# Mutations in a minibinder against a Sphingobacterium DUF2383 domain-containing protein

The target was a DUF2383 domain-containing protein from Sphingobacterium.

Target sequence: MENVDKKIDIVNQAVEINNDRIKGYEKAVEIAGESNLRELQALFRQYIDQSRQFIIELSPYLEQFGEEPTEETKFSGKIFRIWMDIKSAMSPSINQAILECCEKGEDEFKETYKKLLSECLDDYQDLIDLLQNQLAIAMEAHQHIKELRDL

Starting minibinder: SSEEERARAEAELRELAARLRDQYDGGLDVDEALRLLREAAKSASPLVRIAAEMTLEIAENDDPEEAIAIFMKYLEEFLEELDQ

Predicted complex (target, then binder):
């Protein structure tokens, strides 16, 4: 009984941070479009699709209990996206500003997934495997963002 | 020039951060923080206005204490980045 509620909560938090990741990269696409950075926009869209796929993979863990994936984002994420706009507008290098914000977003995603994994109970092995796989994919994206930022 | 506009926005954001931090260190006074944000929302700087207006909208429709704390966090982080 309590086990099911905890699993649902973990999955909804995973969905929520993916919603934030999508909104963050959507903002990044918008800002990059203002600077005509087509290859960067394409990369950001790839990562949007990545998080959409993660939500699809998480949805069965909610649907089996009559729940739907949350469409909510974190409160801190909403304010962070305000600061994405401000930082980009104030930066002499829009590319650098965007990539720094994306790196911070990927770091938050990573820390959130690590926290959720630490909360999983021993009998959640299928969910643990899924979250670990999604995290590994996101960490590759994070590393690529860091490499582009550091050019 | 846009460099002058950025410098003006930066100065206003530093003043705002200092005033918010000053009242926060004595315990968050939500009414005073909101007043400071409303004052910033009247700024001649579009960047300062947008930051304040959007934060106020979130604060007025949700948890003002949390919205203010998070705004301060990101504002201070941004100013630290400029010092690097």
């Amino acid at each position: 009984m309590e086990n099911v509620d905890k699993k649902i909560d973990i999955v909804n938090q995973a969905v929520e941070i993916n919603n934030d990741r999508i909104k963050g990269y959507e903002k990044a696409v918008e800002i990059a479009g203002e600077s005509n950075l087509r290859e960067l926009q394409a990369l950001f869209r790839q990562y949007i699709d990545q998080s959409r796929q993660f939500i699809i993979e998480l949805s069965p863990y909610l649907e089996q209990f009559g729940e739907e994936p949350t469409e909510e984002t974190k409160f801190s994420g909403k304010i962070f996206r305000i600061w994405m706009d401000i930082k980009s507008a104030m930066s002499p290098s829009i590319n650098q500003a965007i990539l720094e914000c994306c790196e911070k977003g990927e770091d938050e995603f990573k820390e959130t997934y690590k926290k959720l994994l630490s909360e999983c109970l021993d009998d959640y092995q299928d969910l643990i495997d899924l979250l670990q796989n999604q995290l590994a994919i996101a960490m590759e994206a994070h590393q690529h963002i860091k490499e582009l930022r550091d050019l | 020039s846009s460099e002058e506009e950025r410098a003006r926005a930066e100065a206003e954001l530093r003043e705002l951060a200092a005033r918010l931090r000053d009242q926060y260190d004595g315990g968050l006074d939500v009414d005073e923080a909101l007043r400071l944000l409303r004052e910033a929302a009247k700024s001649a700087s579009p960047l300062v206005r947008i930051a304040a207006e959007m934060t106020l909208e979130i604060a007025e429709n949700d948890d003002p204490e949390e919205a203010i704390a998070i705004f301060m966090k990101y504002l201070e982080e941004f100013l630290e980045e400029l010092d690097q």

All structures and outcomes described here came from computation, and none was measured in an experiment.

## Round 1

Arg6Tyr with Asp62Leu scored far below the starting design. Binder Arg6, in helix 1, had rested against target Met90, and Asp62, in helix 3, against target Phe75. The mutant could not be placed reliably on the target, so neither substitution could be assessed separately.

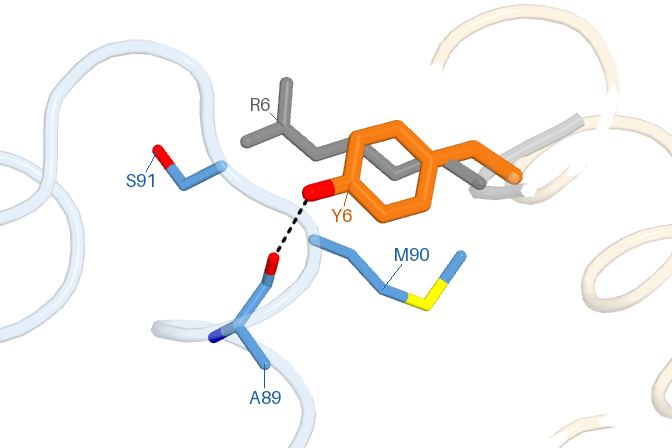
Arg6Tyr, with the old side chain in gray, the new one in orange, and target Ala89, Met90 and Ser91 in blue. In every panel, a dashed line is a polar contact in that particular model; some don't hold up in repeat predictions, and the text doesn't count them.

## Round 2

Met54Glu raised predicted affinity and was carried forward. Both side chains touched target Ile82 from helix 3, so the contacts did not explain the gain. Glutamate may suit a partly exposed site, laying its methylene groups against the isoleucine while its charge stays in water.

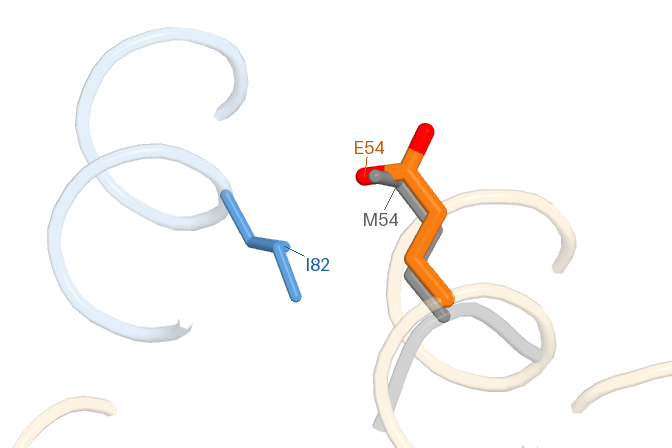
Met54Glu beside target Ile82.

## Round 3

Ile70Val scored level with the best design so far and was not kept. One carbon smaller, this helix 4 residue still met target Ser76 and Ile79 but no longer reached target Phe75, a contact that appeared dispensable.

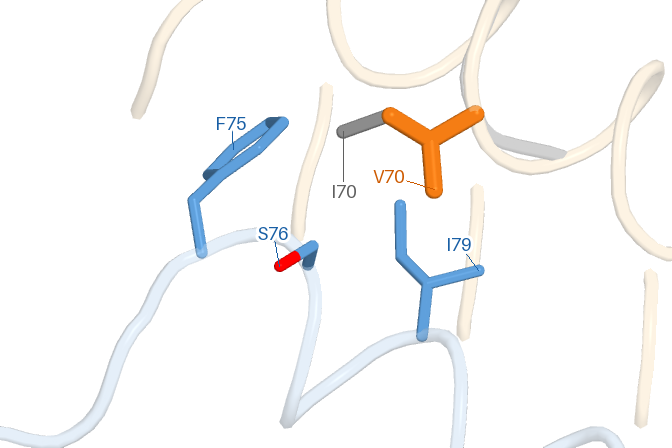
Ile70Val with target Phe75, Ser76 and Ile79.

## Round 4

Predicted affinity was lower with Glu54Ile. Isoleucine preserved the contact with target Ile82, but binder Ala51 lost its contact with target Ile86. The branched side chain may have disturbed the seating of helix 3, despite offering a hydrophobic partner.

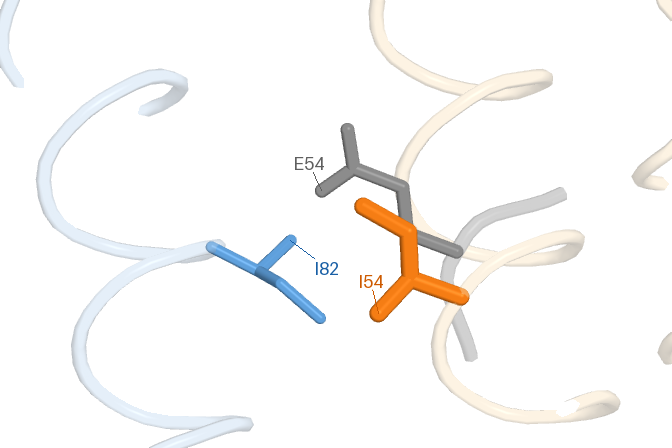
Glu54Ile next to target Ile82.

## Round 5

Together, Glu54Asp and Tyr74Ser were expected to hurt binding severely. Aspartate still touched target Ile82. In helix 4, tyrosine had spanned target Ile79, Phe80 and Trp83, whereas serine reached only Trp83. Losing that aromatic cover was a plausible cause, although the shorter acid could also have contributed.

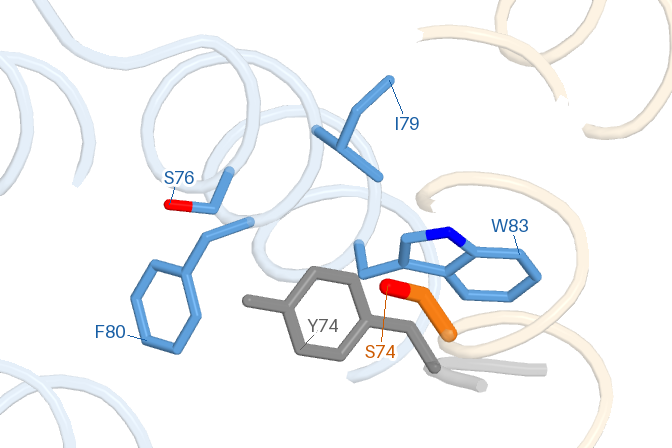
Tyr74Ser with target Ser76, Ile79, Phe80 and Trp83.

## Round 6

The combination of Asp63Glu and Leu75Tyr scored far below the best design so far. Binder Asp63, in a loop, had only grazed target Phe75, while binder Leu75, in helix 4, had lain against target Trp83. No dependable binding pose emerged; crowding by the larger tyrosine was one possible reason.

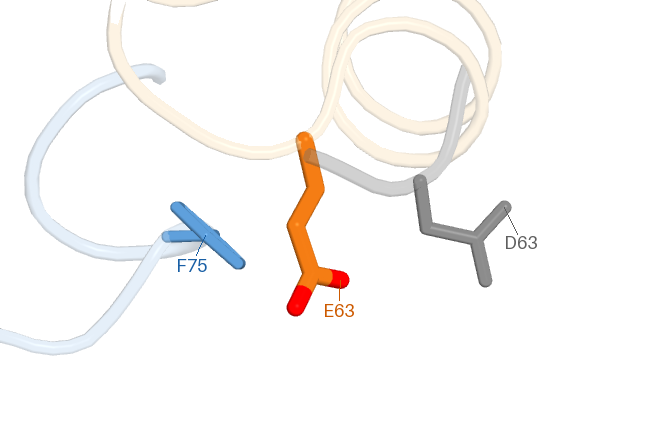
Asp63Glu near target Phe75.

## Round 7

Ile50Lys and Asn61Arg, both in helix 3, were expected to help binding, and both were retained. Neither original residue had consistently touched the target. Lysine now lay against target Asp85 and formed a salt bridge with it, while arginine made no stable contact. Charge pairing was the likelier explanation, particularly as binder Glu54 sat near the same aspartate, but the mutations were not tested apart.

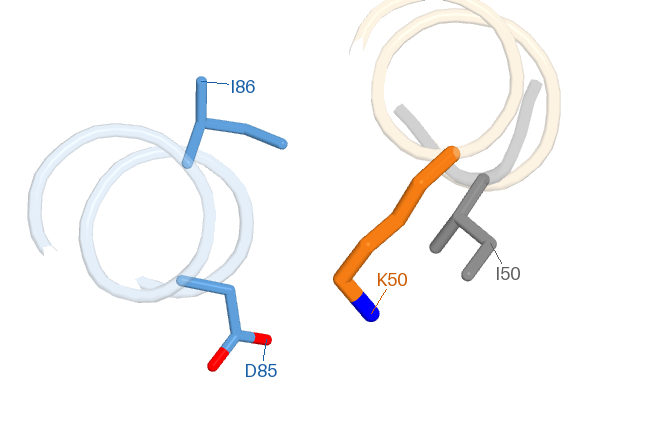
Ile50Lys with target Asp85 and Ile86.

## Round 8

Ala67Lys left predicted affinity essentially unchanged and was set aside. The longer helix 4 side chain kept its contact with target Phe75 and added target Ile79, but binder Asp62 and Glu66 both lost touch with that phenylalanine. The gain and losses may have cancelled.

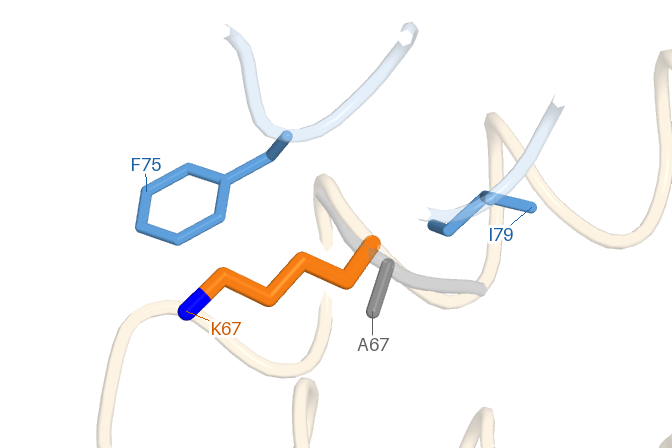
Ala67Lys with target Phe75 and Ile79.

## Round 9

With Glu54Met, Glu66Leu and Leu75Tyr, predicted affinity was much lower. The original residues had contacted target Ile82, Phe75 and Trp83, respectively, and the mutant had no trustworthy pose. It reversed the gain of round 2 and shared a tyrosine with round 6, so there was more than one possible cause.

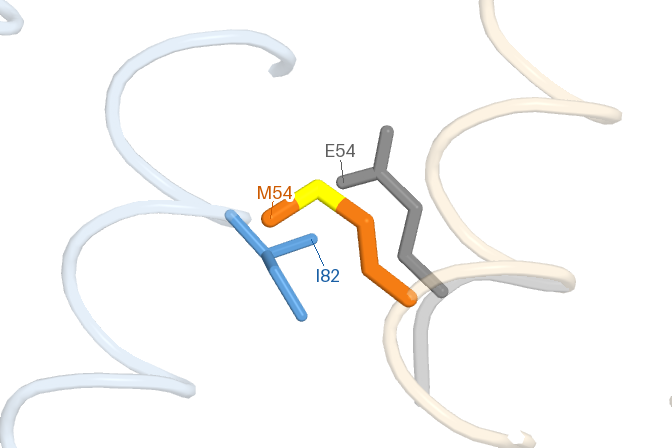
Glu54Met beside target Ile82.

## Round 10

Glu66Asp plus Leu75Phe scored well below the best design so far, by a large margin. These helix 4 positions still touched target Phe75 and Trp83, respectively, and binder Glu10 even gained a contact with target Met90. The contacts left the drop unexplained.

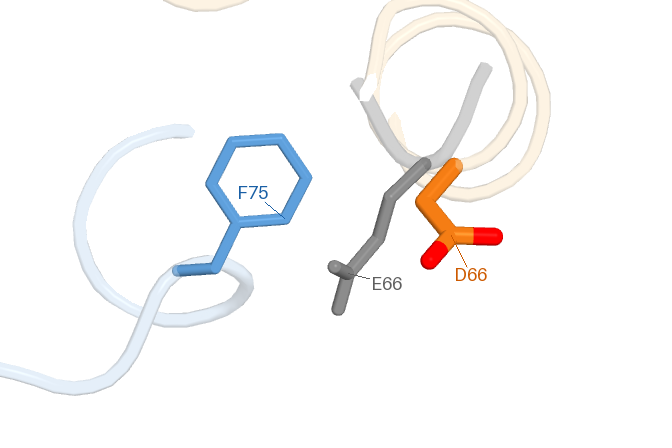
Glu66Asp against target Phe75.

## Round 11

Ala9Glu and Glu54Gln were jointly expected to hurt binding greatly. Position 9, in helix 1, only brushed target Met90 before and after. Glutamine stayed against target Ile82 and removed the like-charge pairing with target Asp85, yet binder Lys50 no longer packed against that aspartate. Glu54 may have helped position the lysine, though the effect of the new acid at position 9 remained unknown.

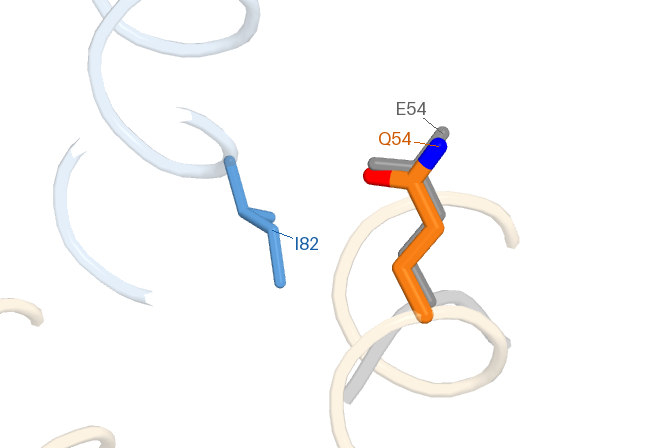
Glu54Gln next to target Ile82.

## Round 12

Predicted affinity fell steeply for Glu54Leu, Asp62Tyr and Glu66Ile. Leucine maintained the contact with target Ile82, the other two stayed on target Phe75, and tyrosine additionally reached target Lys78. The contacts gave no reason for the fall, but trading three acids for more hydrophobic residues may have been unsuitable at partly exposed positions.

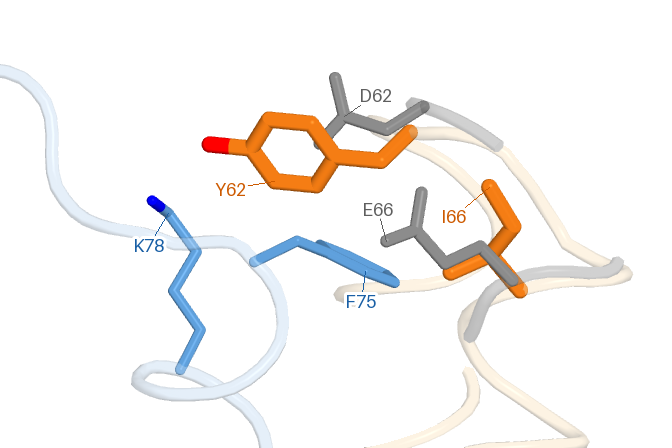
Asp62Tyr and Glu66Ile with target Phe75 and Lys78.

## Round 13

Glu54Tyr scored below the best design so far. The ring touched target Ile82, as glutamate had, but binder Ala51 lost target Ile86, and binder Ile58 and Ala67 lost target Phe75. As with isoleucine, the replacement seemed to unsettle packing beyond its own site.

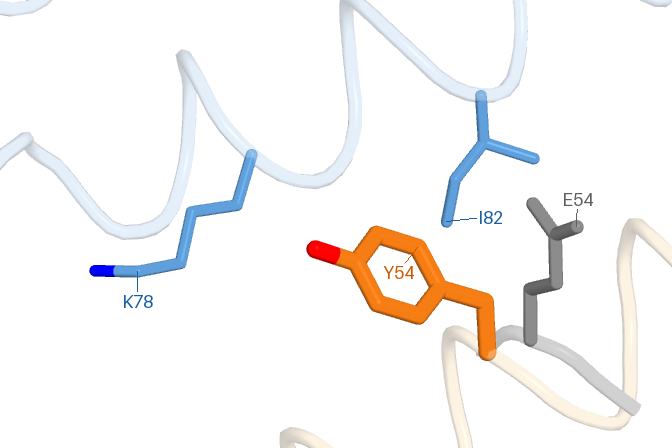
Glu54Tyr with target Lys78 and Ile82.

## Round 14

A large loss of predicted affinity accompanied Lys50Phe, Asp63Pro and Leu75Ala. Phenylalanine lay against target Ile82 and Asp85 but could not form the lysine's salt bridge. Proline made closer contact with target Phe75, and alanine still touched target Trp83. The missing charge pair, a stiffer loop or the smaller side chain against the tryptophan could each have mattered.

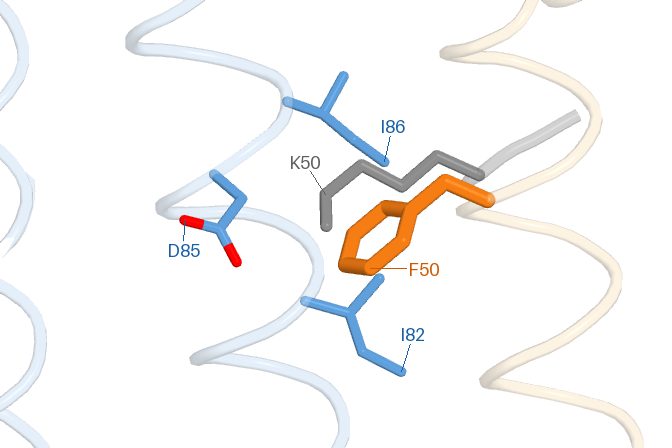
Lys50Phe with target Ile82, Asp85 and Ile86.

## Round 15

Ser1Met, Arg35Ala and Leu36Ala together scored above the best design so far and were carried forward. Unlike serine, the N-terminal methionine packed against target Met90, a suitable nonpolar partner. Positions 35 and 36, in helix 2, had no lasting target contact in either design.

Elsewhere, binder Arg6 gained a hydrogen bond to the backbone of target Met90 and binder Phe71 reached target Ile79, while binder Lys50 lost both its packing and its salt bridge with target Asp85. This suggested a shifted pose, for which no single mutation could be credited.

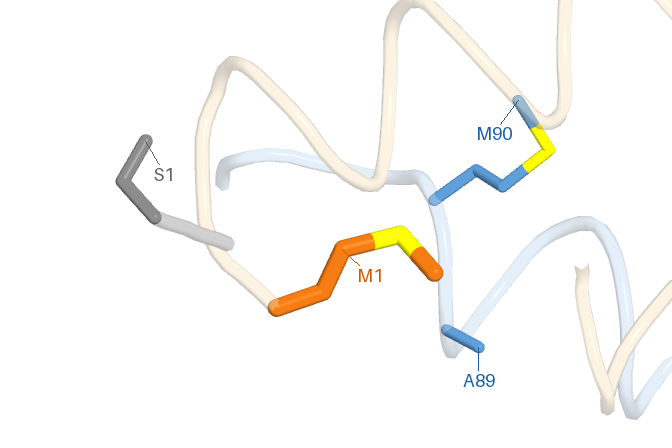
Ser1Met near target Ala89 and Met90, with the old binder laid onto the new pose.

## Round 16

Asp62Glu, Ile70Leu and Tyr74Phe made little difference to predicted affinity and were not adopted. Glutamate stayed on target Phe75 and added a salt bridge to target Lys78, while leucine and phenylalanine preserved their predecessors' contacts. Binder Asp63 lost target Phe75, and binder Phe71 lost target Ile79. The ring at position 74 appeared to matter more than its hydroxyl.

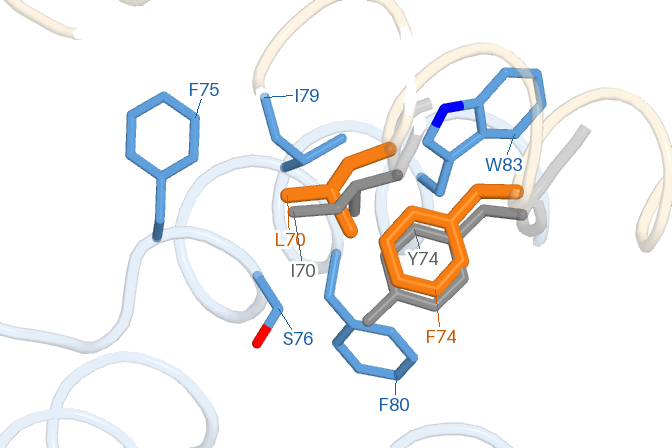
Tyr74Phe and Ile70Leu with target Phe75, Ser76, Ile79, Phe80 and Trp83.

## Round 17

Predicted affinity was lower for Thr55Tyr, Ile70Tyr and Leu75Met. In helix 3, threonine had skimmed target Ile82, whereas tyrosine packed against target Ile79. Position 70 lost target Phe75, position 75 kept target Trp83, and binder Met1 parted from target Met90. Two new rings around the same target isoleucine may have been too bulky.

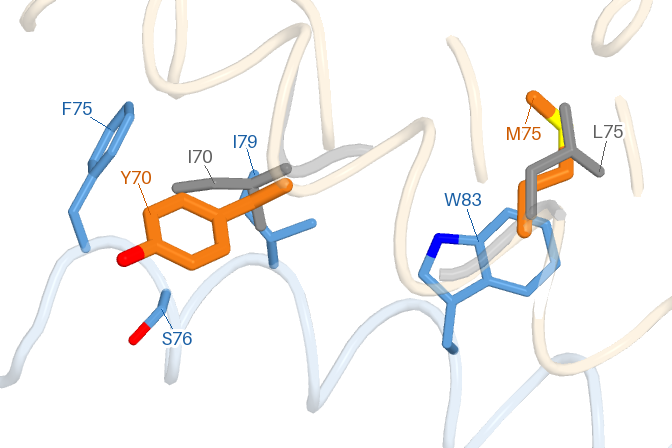
Ile70Tyr and Leu75Met with target Phe75, Ser76, Ile79 and Trp83.

## Round 18

Leu47Ala with Ile70Asn scored on a par with the best design so far, which remained in place. Leucine, in helix 3, had covered target Ile86, Ala89 and Met90; alanine only grazed the first two. Asparagine kept target Ser76 and Ile79 but lost Phe75. Binder Phe71 and Phe78 also lost target Ile79 and Ile86, respectively. Why so much packing could be spared was unclear.

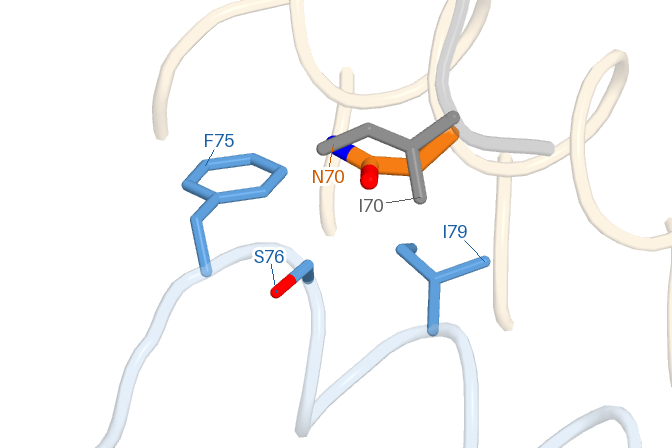
Ile70Asn with target Phe75, Ser76 and Ile79.

## Round 19

Ala51Trp and Ile70Leu were expected to hurt binding sharply. Alanine had touched only target Ile86; tryptophan also reached target Ile82 and Met90, while binder Leu47 lost target Ile86 and Met90. Binder Asp63 lost target Phe75, although binder Lys50 regained its salt bridge. Since Leu70 preserved its contacts and had been tolerated in round 16, crowding by tryptophan was the more likely cause.

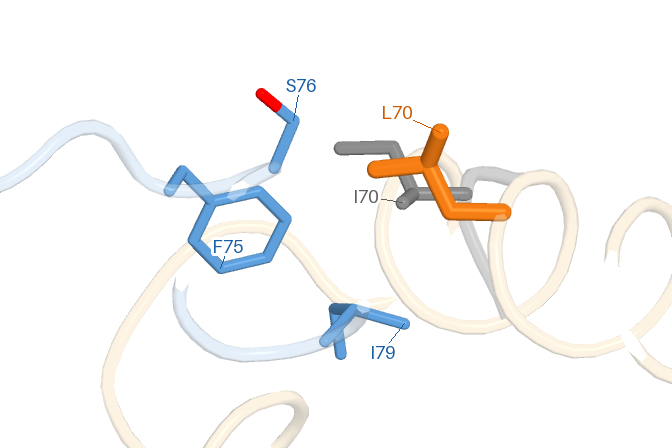
Ile70Leu with target Phe75, Ser76 and Ile79.

## Final design and what the predictions favored

The best design came from round 15 and carried Ser1Met, Arg35Ala, Leu36Ala, Ile50Lys, Met54Glu and Asn61Arg. It scored far above the starting design, and its interface was predicted with confidence.

Final sequence: MSEEERARAEAELRELAARLRDQYDGGLDVDEALAALREAAKSASPLVRKAAEETLEIAERDDPEEAIAIFMKYLEEFLEELDQ

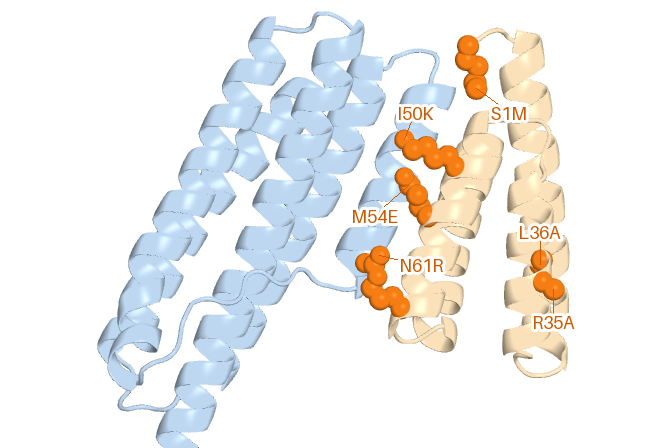
The final complex, with the target in pale blue, the binder in pale orange, and side chains that differ from the start as orange spheres.

The predictions favored covering the target's hydrophobic helical face, from Phe75 to Met90, with binder helices 3 and 4. Binder Leu13, Phe71, Tyr74, Leu75 and Phe78 surrounded target Trp83. An aromatic ring at binder position 74 and leucine at 75 looked worth keeping: every design that replaced that leucine scored lower, though always with other mutations present. Small Ala51 appeared to suit target Ile86, and glutamate at 54 outscored methionine, isoleucine and tyrosine beside target Ile82. Positions 47 and 70 seemed more forgiving.

Toward the ends of this face, binder Met1 and Arg6 engaged target Met90, Ile58 lay against target Phe75, and Glu81 paired with target Lys87 and Lys104, although none was tested alone. Lysine at binder position 50 accompanied a gain, but its salt bridge was absent from the final model. The predictions argued against bulky rings at binder positions 51, 54 and 75, and against exchanging several of the acids at 54, 62 and 66 for hydrophobic residues, even when doing so added contacts.